One aspartate stood out at this site: it sat on a target helix among alanines and leucines, and in the starting model an arginine from the binder reached it. The target was a bacterial DUF465 domain-containing protein, and the binder was a nanobody, whose three variable loops (CDR1 to CDR3) usually do most of the binding.

Target sequence: MSIRYLAQELYQAERKVEHLEKELAALGTQPAAARVQLEADLLLAKKARQHYKALLDAKKSPPPWRTGFHS

Starting binder sequence: QVQLQESGGGLVQAGGSLRLSCAASGRSISNFSVGWYRQAPGKERELVATISDVGFTYYADSVRGRFTIARDNAKNTVYLQMNSLNPEDTAVYYCNARNIGYGGGGYGNYWGQGTQVTVSS

Predicted starting complex, target first:
Amino acid sequence: MSIRYLAQELYQAERKVEHLEKELAALGTQPAAARVQLEADLLLAKKARQHYKALLDAKKSPPPWRTGFHS
Amino acid sequence: QVQLQESGGGLVQAGGSLRLSCAASGRSISNFSVGWYRQAPGKERELVATISDVGFTYYADSVRGRFTIARDNAKNTVYLQMNSLNPEDTAVYYCNARNIGYGGGGYGNYWGQGTQVTVSS
């Protein structure tokens, strides 16, 4: 999985989080099916953000034996 | 457009199990979030479980540990396995597929017609 792919997935997850937080703020505090749906979507977007950030961070700091393998 | 068809509902005794299916047609829902909602008589529709396009899941507290949501993108279908059912699970169960437009594809929010689940004591 490339750094470019992971960075793209992280960016998309971050944009989802920002969008969903704005939608929730605009909805207010009224309980509704739409609010529950947005809260669940936000939780899942935050999970994706954390997941791709962790994978990207691991990719940017490879084990020493991998950096000296080739050429 | 996307059409969603729920199936697998029915009458079951308390302690029993059911597996609901939400089959999508029209186009792939592999990049959609898909959720199961339920509505009992006299109550508001509530979220039961949802699964993201990349497989992250969320469960309502009332069903956590008893229900499992899973997706099979090859069949364009999402499942809800319901174990240890009790009479409070009696409701019409609806499938919802949502795409908010990020990551490609068009915006969409689709609902199925619902399937009845009745749990007798």

Numbering ran sequentially along each chain, not by an antibody scheme. Structures and outcomes alike were computed, not measured: each change in binding reflected how a structure prediction model rated that variant's interface.

The aspartate was target Asp41, held in the starting model by a salt bridge from binder Arg98 in CDR3. Nearby, binder Asp53 in CDR2 paired with target Lys16. Between these charges, binder Phe56 packed against target Lys47, Ala48 and His51, while binder Ile100 lay against target Leu20. Each trial below made one replacement in the running best, which at first was the starting design.

Trial 1 was p.Asp53Ile, in CDR2. With this replacement, the binder was predicted to rank below the running best, which stayed unchanged. Asp53 had formed a salt bridge with target Lys16; the isoleucine had no confidently modelled position. The likely reason is charge: a nonpolar side chain cannot pair with a lysine.

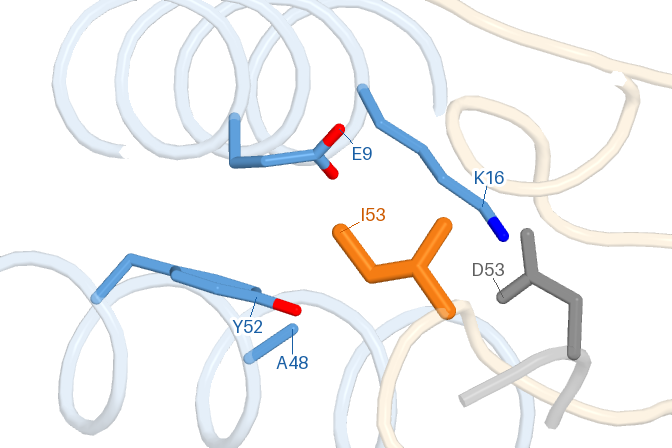
Close-up of p.Asp53Ile, with the old side chain in gray, the new one in orange and target residues Glu9, Lys16, Ala48 and Tyr52 in blue. Here and below, any dashes link polar atoms that lie close in one sampled model; the text counts only contacts that most of the models share.

Trial 2 was p.Ile51Val, also in CDR2. The replacement seemed to leave predicted affinity about intact, and the running best was kept as it was. Isoleucine had made only slight contact with target Leu44, and valine did the same. The two are similar nonpolar side chains, which probably explains the small effect.

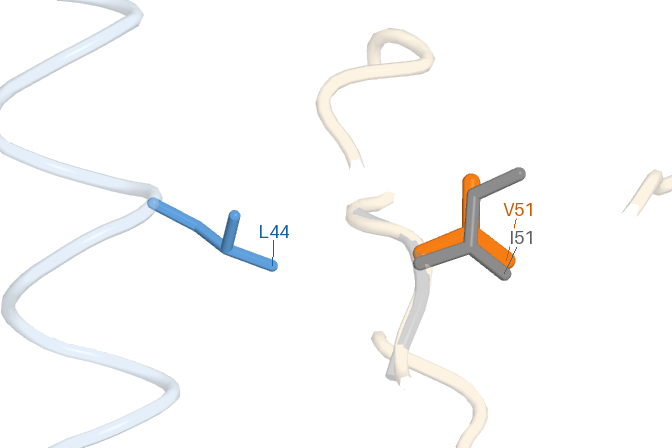
Close-up of p.Ile51Val beside target residue Leu44.

Trial 3 was p.Ser52Asn, again in CDR2. The interaction made by this variant was predicted to gain strength over the running best, so Asn52 was carried forward. Serine had packed on target Leu44; asparagine kept that packing and added a hydrogen bond to the Leu44 backbone. That bond probably helped, although other contacts shifted too: binder Tyr102 gained target Tyr11 but lost Lys16 and His19, and the backbone hydrogen bond from binder Thr57 to target Lys47 disappeared.

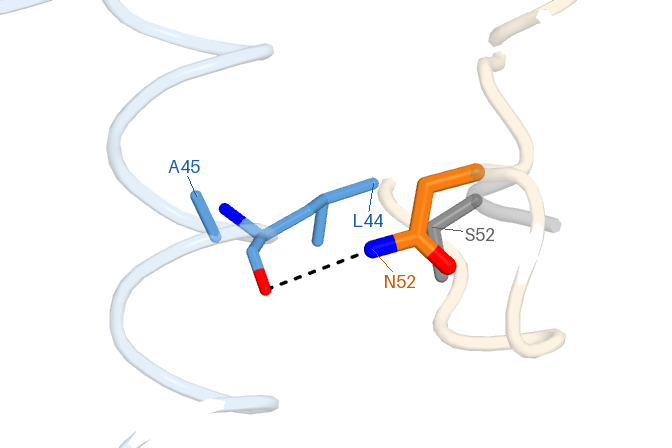
Close-up of p.Ser52Asn with target residues Leu44 and Ala45.

Trial 4 was p.Tyr102Gln, in CDR3. The replacement was predicted to be favorable for binding, and Gln102 joined the running best. Tyrosine had packed on target Tyr11 and Arg15, whereas glutamine made no steady contact with the target. The contacts do not explain why losing that packing should have helped.

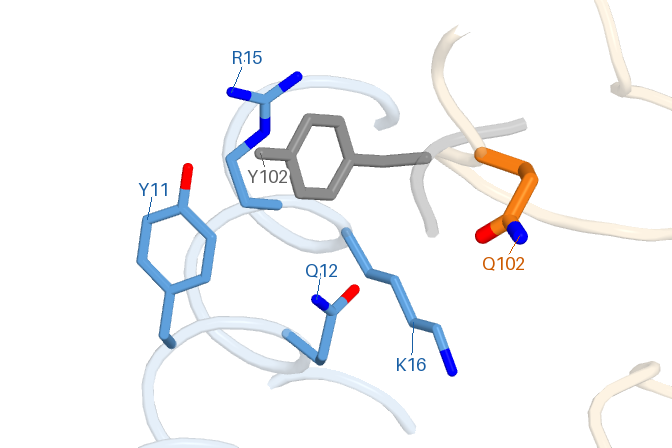
Close-up of p.Tyr102Gln with target residues Tyr11, Gln12, Arg15 and Lys16.

Trial 5 was p.Val54Leu, in CDR2. Under this variant, interaction with the target was predicted to be strongly disfavoured, and the running best stood. Valine had packed on target Ala48 and Tyr52, and leucine touched the same two residues. The listed contacts therefore give no reason for so large a drop.

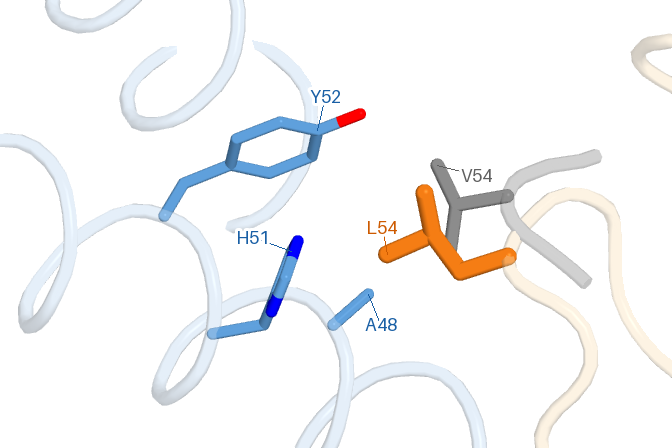
Close-up of p.Val54Leu with target residues Ala48, His51 and Tyr52.

Trial 6 was p.Ser33Asp, in CDR1. With it, the binder was predicted to rank below the running best, which did not change. Serine had lightly touched target Asp41. The new aspartate formed a salt bridge with target Lys16 but also put a second negative charge close to Asp41. That repulsion may have cost more than the salt bridge returned.

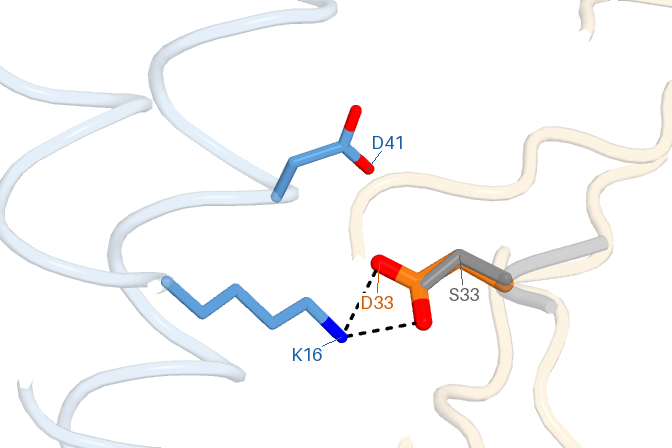
Close-up of p.Ser33Asp with target residues Lys16 and Asp41.

Trial 7 was p.Thr57Leu, in CDR2. The replacement seemed to diminish predicted affinity by a wide margin, so Thr57 was retained. Threonine had made slight contact with target Leu44; leucine touched Leu44 and Lys47 just as lightly. Binder Ser33 even gained a hydrogen bond to target Asp41, so the contacts leave the size of the loss unexplained.

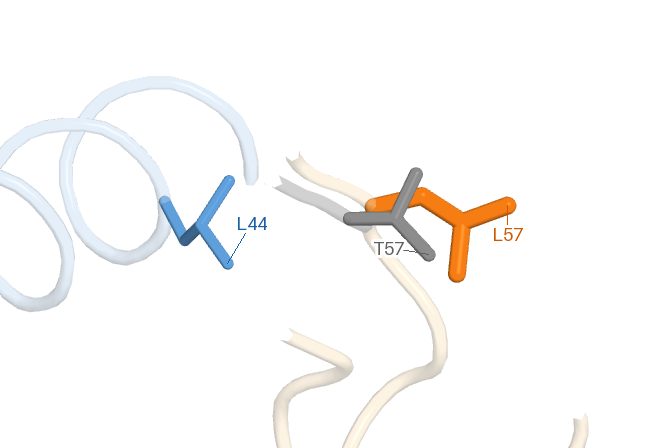
Close-up of p.Thr57Leu beside target residue Leu44.

Trial 8 was p.Ile100Val, in CDR3. The interaction made by this variant was predicted to lose strength against the running best, and Ile100 remained. Isoleucine had packed on target Lys16, Leu20 and Asp41, while valine kept only Leu20. The shorter side chain probably gave up useful contact area.

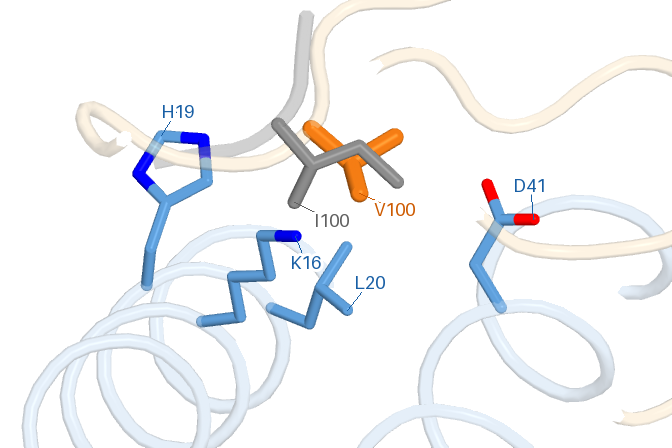
Close-up of p.Ile100Val with target residues Lys16, His19, Leu20 and Asp41.

Trial 9 was p.Phe56Trp, in CDR2. The replacement was predicted to be highly unfavorable for binding, and the running best was untouched. Phenylalanine had packed on target Lys47, Ala48 and His51; the tryptophan could not be placed with confidence. It is also aromatic but larger, so the space there may have been too small for it.

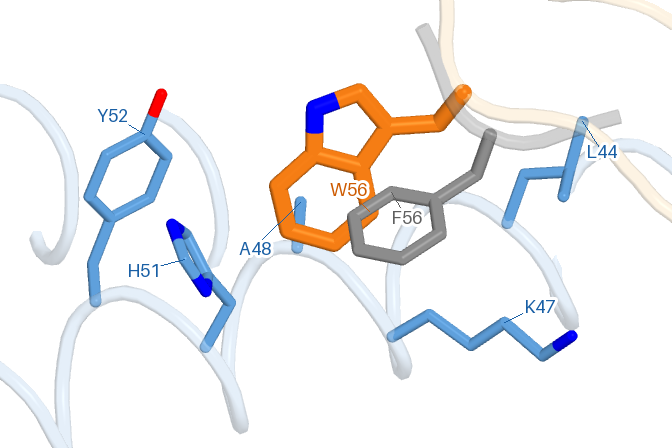
Close-up of p.Phe56Trp with target residues Leu44, Lys47, Ala48, His51 and Tyr52.

Trial 10 was p.Asn52Met, at the position filled by asparagine in trial 3. Under this variant, interaction with the target was predicted to be strongly disfavoured, and Asn52 stayed. Methionine packed on target Leu44, Ala45 and Ala48, a broader nonpolar contact than before, but the hydrogen bond to the Leu44 backbone was gone. Losing that polar contact probably mattered more than the added packing.

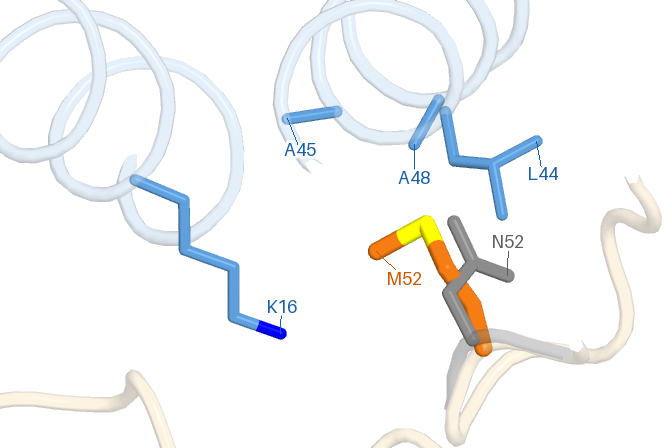
Close-up of p.Asn52Met with target residues Lys16, Leu44, Ala45 and Ala48.

Trial 11 was p.Asn52Phe, at the same position. With it, the binder was predicted to rank far below the running best, which was kept. Asparagine's hydrogen bond and its packing on target Leu44 had no confident replacement, because the phenylalanine's position was uncertain. A large side chain unable to form that hydrogen bond was probably a poor substitute.

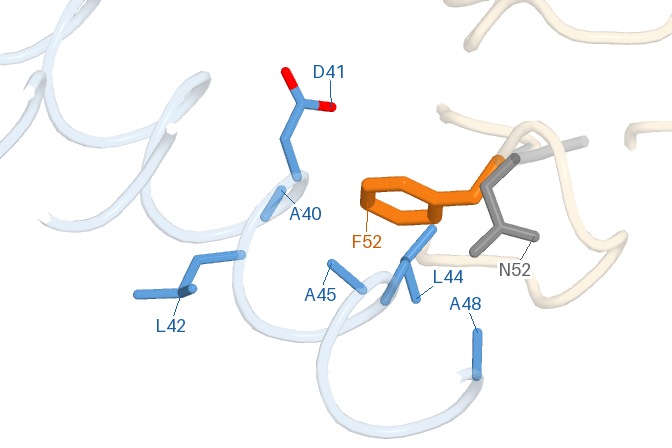
Close-up of p.Asn52Phe, laid onto the earlier design's pose, with target residues Ala40, Asp41, Leu42, Leu44, Ala45 and Ala48.

Trial 12 was p.Arg98His, in CDR3. The replacement seemed to diminish predicted affinity, so Arg98 was retained. Arginine had packed on target Gln37 and formed the salt bridge with Asp41; histidine packed on both and made a hydrogen bond to Asp41 instead. Histidine usually carries little positive charge at neutral pH, which probably weakened the pairing. Elsewhere, Asn52 lost its hydrogen bond to Leu44 and binder Tyr37 its packing on Gln37, while Thr57 regained its backbone bond to Lys47.

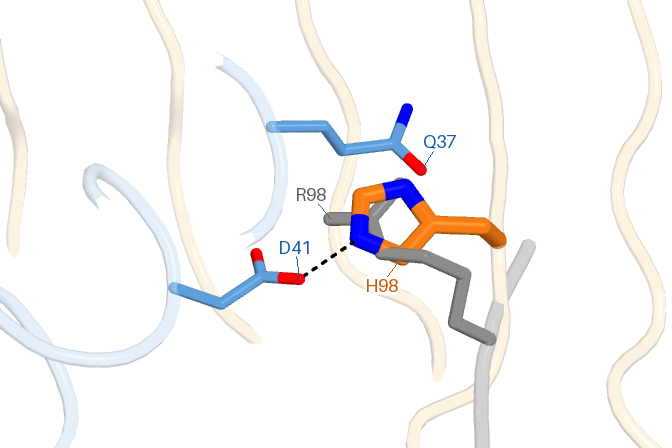
Close-up of p.Arg98His with target residues Gln37 and Asp41.

Trial 13 was p.Phe56Gln, in CDR2. The interaction made by this variant was predicted to lose much of its strength against the running best, and Phe56 stayed. The phenylalanine's packing on target Lys47, Ala48 and His51 gave way to a glutamine with no confident position. A polar side chain was probably a weak stand-in for a nonpolar aromatic ring.

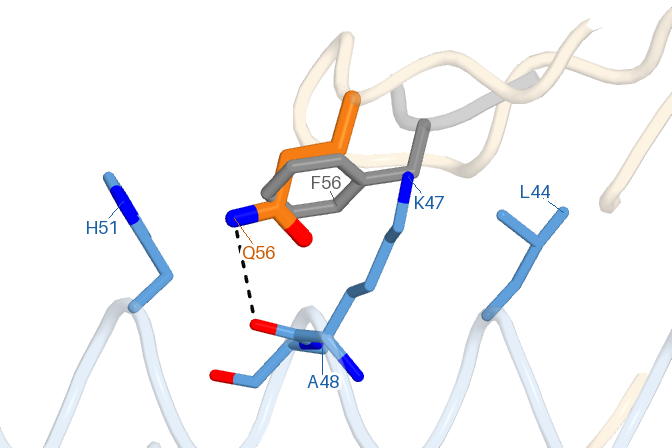
Close-up of p.Phe56Gln with target residues Leu44, Lys47, Ala48 and His51.

Trial 14 was p.Phe56Met, at the same position. The replacement was predicted to be unfavorable for binding, and the running best held. Methionine packed on the same three target residues, Lys47, Ala48 and His51. Since those contacts survived, the loss may reflect the missing aromatic ring.

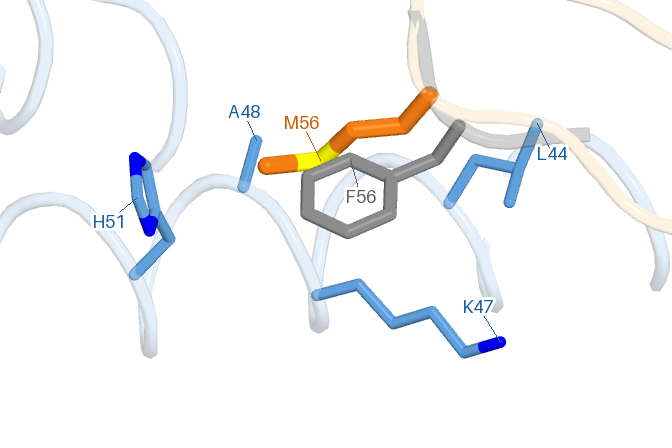
Close-up of p.Phe56Met with target residues Leu44, Lys47, Ala48 and His51.

Trial 15 was p.Thr57Ile, in CDR2. Under this variant, interaction with the target was predicted to be disfavoured, and Thr57 was kept. Isoleucine made only slight contact with target Leu44 and Lys47, much as leucine had. Binder Ile100 also lost its packing on Lys16, but the contacts do not settle the cause.

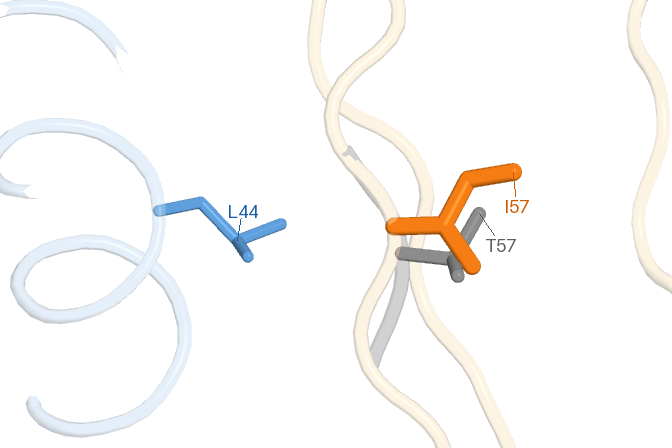
Close-up of p.Thr57Ile beside target residue Leu44.

Trial 16 was p.Val54Met, in CDR2. With it, the binder was predicted to rank below the running best, which stayed in place. Valine's packing on target Ala48 and Tyr52 was replaced by methionine's packing on Ala13. The longer side chain may have fitted poorly where valine had sat. Asn52 also lost its hydrogen bond to Leu44, and Ile100 its contact with Lys16, while Thr57 regained its backbone bond to Lys47.

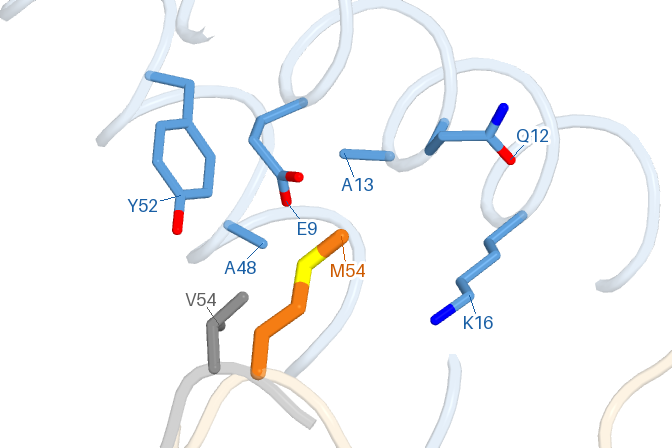
Close-up of p.Val54Met with target residues Glu9, Gln12, Ala13, Lys16, Ala48 and Tyr52.

Trial 17 was p.Asp53Glu, in CDR2. The replacement seemed to leave predicted affinity about intact, and Asp53 remained in the running best. Glutamate kept the salt bridge with target Lys16, and the shared negative charge probably accounts for the similar result. Binder Tyr37 lost its packing on Gln37 without a clear penalty.

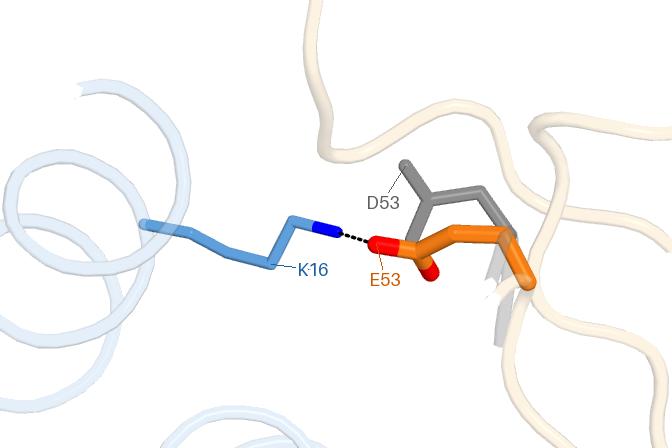
Close-up of p.Asp53Glu beside target residue Lys16.

Trial 18 was p.Gly103Arg, in CDR3. The interaction made by this variant was predicted to gain strength over the running best, and Arg103 was carried forward. Glycine had made no steady contact; arginine formed a salt bridge with target Glu9 and packed on Gln12. Placing a positive charge beside an unpaired acid probably helped.

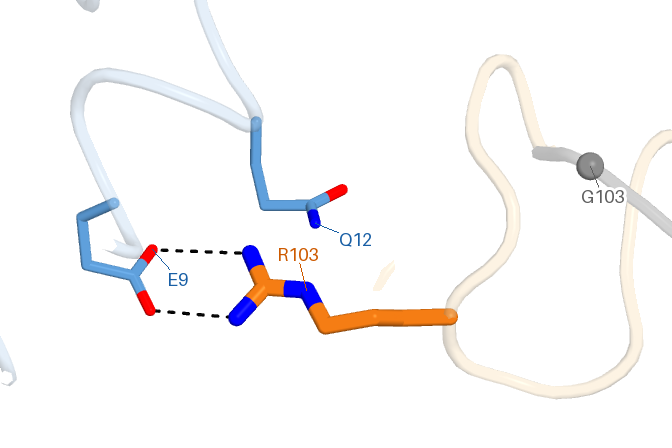
Close-up of p.Gly103Arg, with the old binder laid onto the new pose, and target residues Glu9 and Gln12.

The overall best was therefore the design from trial 18, carrying Asn52, Gln102 and Arg103. It was predicted to rank far above the starting design, with a confidently modelled interface.

Final binder sequence: QVQLQESGGGLVQAGGSLRLSCAASGRSISNFSVGWYRQAPGKERELVATINDVGFTYYADSVRGRFTIARDNAKNTVYLQMNSLNPEDTAVYYCNARNIGQRGGGYGNYWGQGTQVTVSS

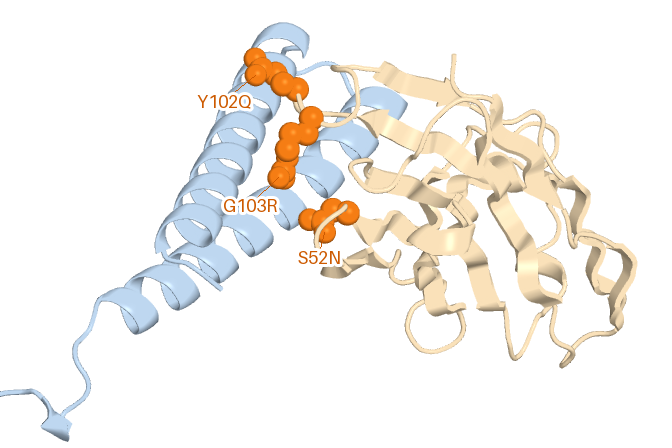
The whole final complex, with the target in pale blue, the binder in pale orange and the side chains that differ from the start as orange spheres.

For this target, the predictions favored matched charges around a closely fitted nonpolar center. An acid at binder position 53 suited target Lys16, and aspartate and glutamate served about equally. Arginine at 98 suited Asp41 better than histidine did, and arginine at 103 found Glu9. A new acid at position 33, close to Asp41, was best avoided, even though it reached Lys16.

In the center, the predictions favored phenylalanine at 56 over tryptophan, methionine or glutamine, and isoleucine at 100 over valine. Valine at 54 outranked the bulkier leucine and methionine. Asparagine at 52 did better than serine, methionine or phenylalanine, probably through its hydrogen bond to the Leu44 backbone. Threonine at 57 was preferred to leucine and isoleucine, though its contacts do not show why. Position 51 tolerated valine, and glutamine at 102 improved on tyrosine for reasons that remain open. Binder Tyr37, Leu47, Tyr58, Asn96 and Tyr107 also touched the target in the final model, but none was varied, so their importance is untested.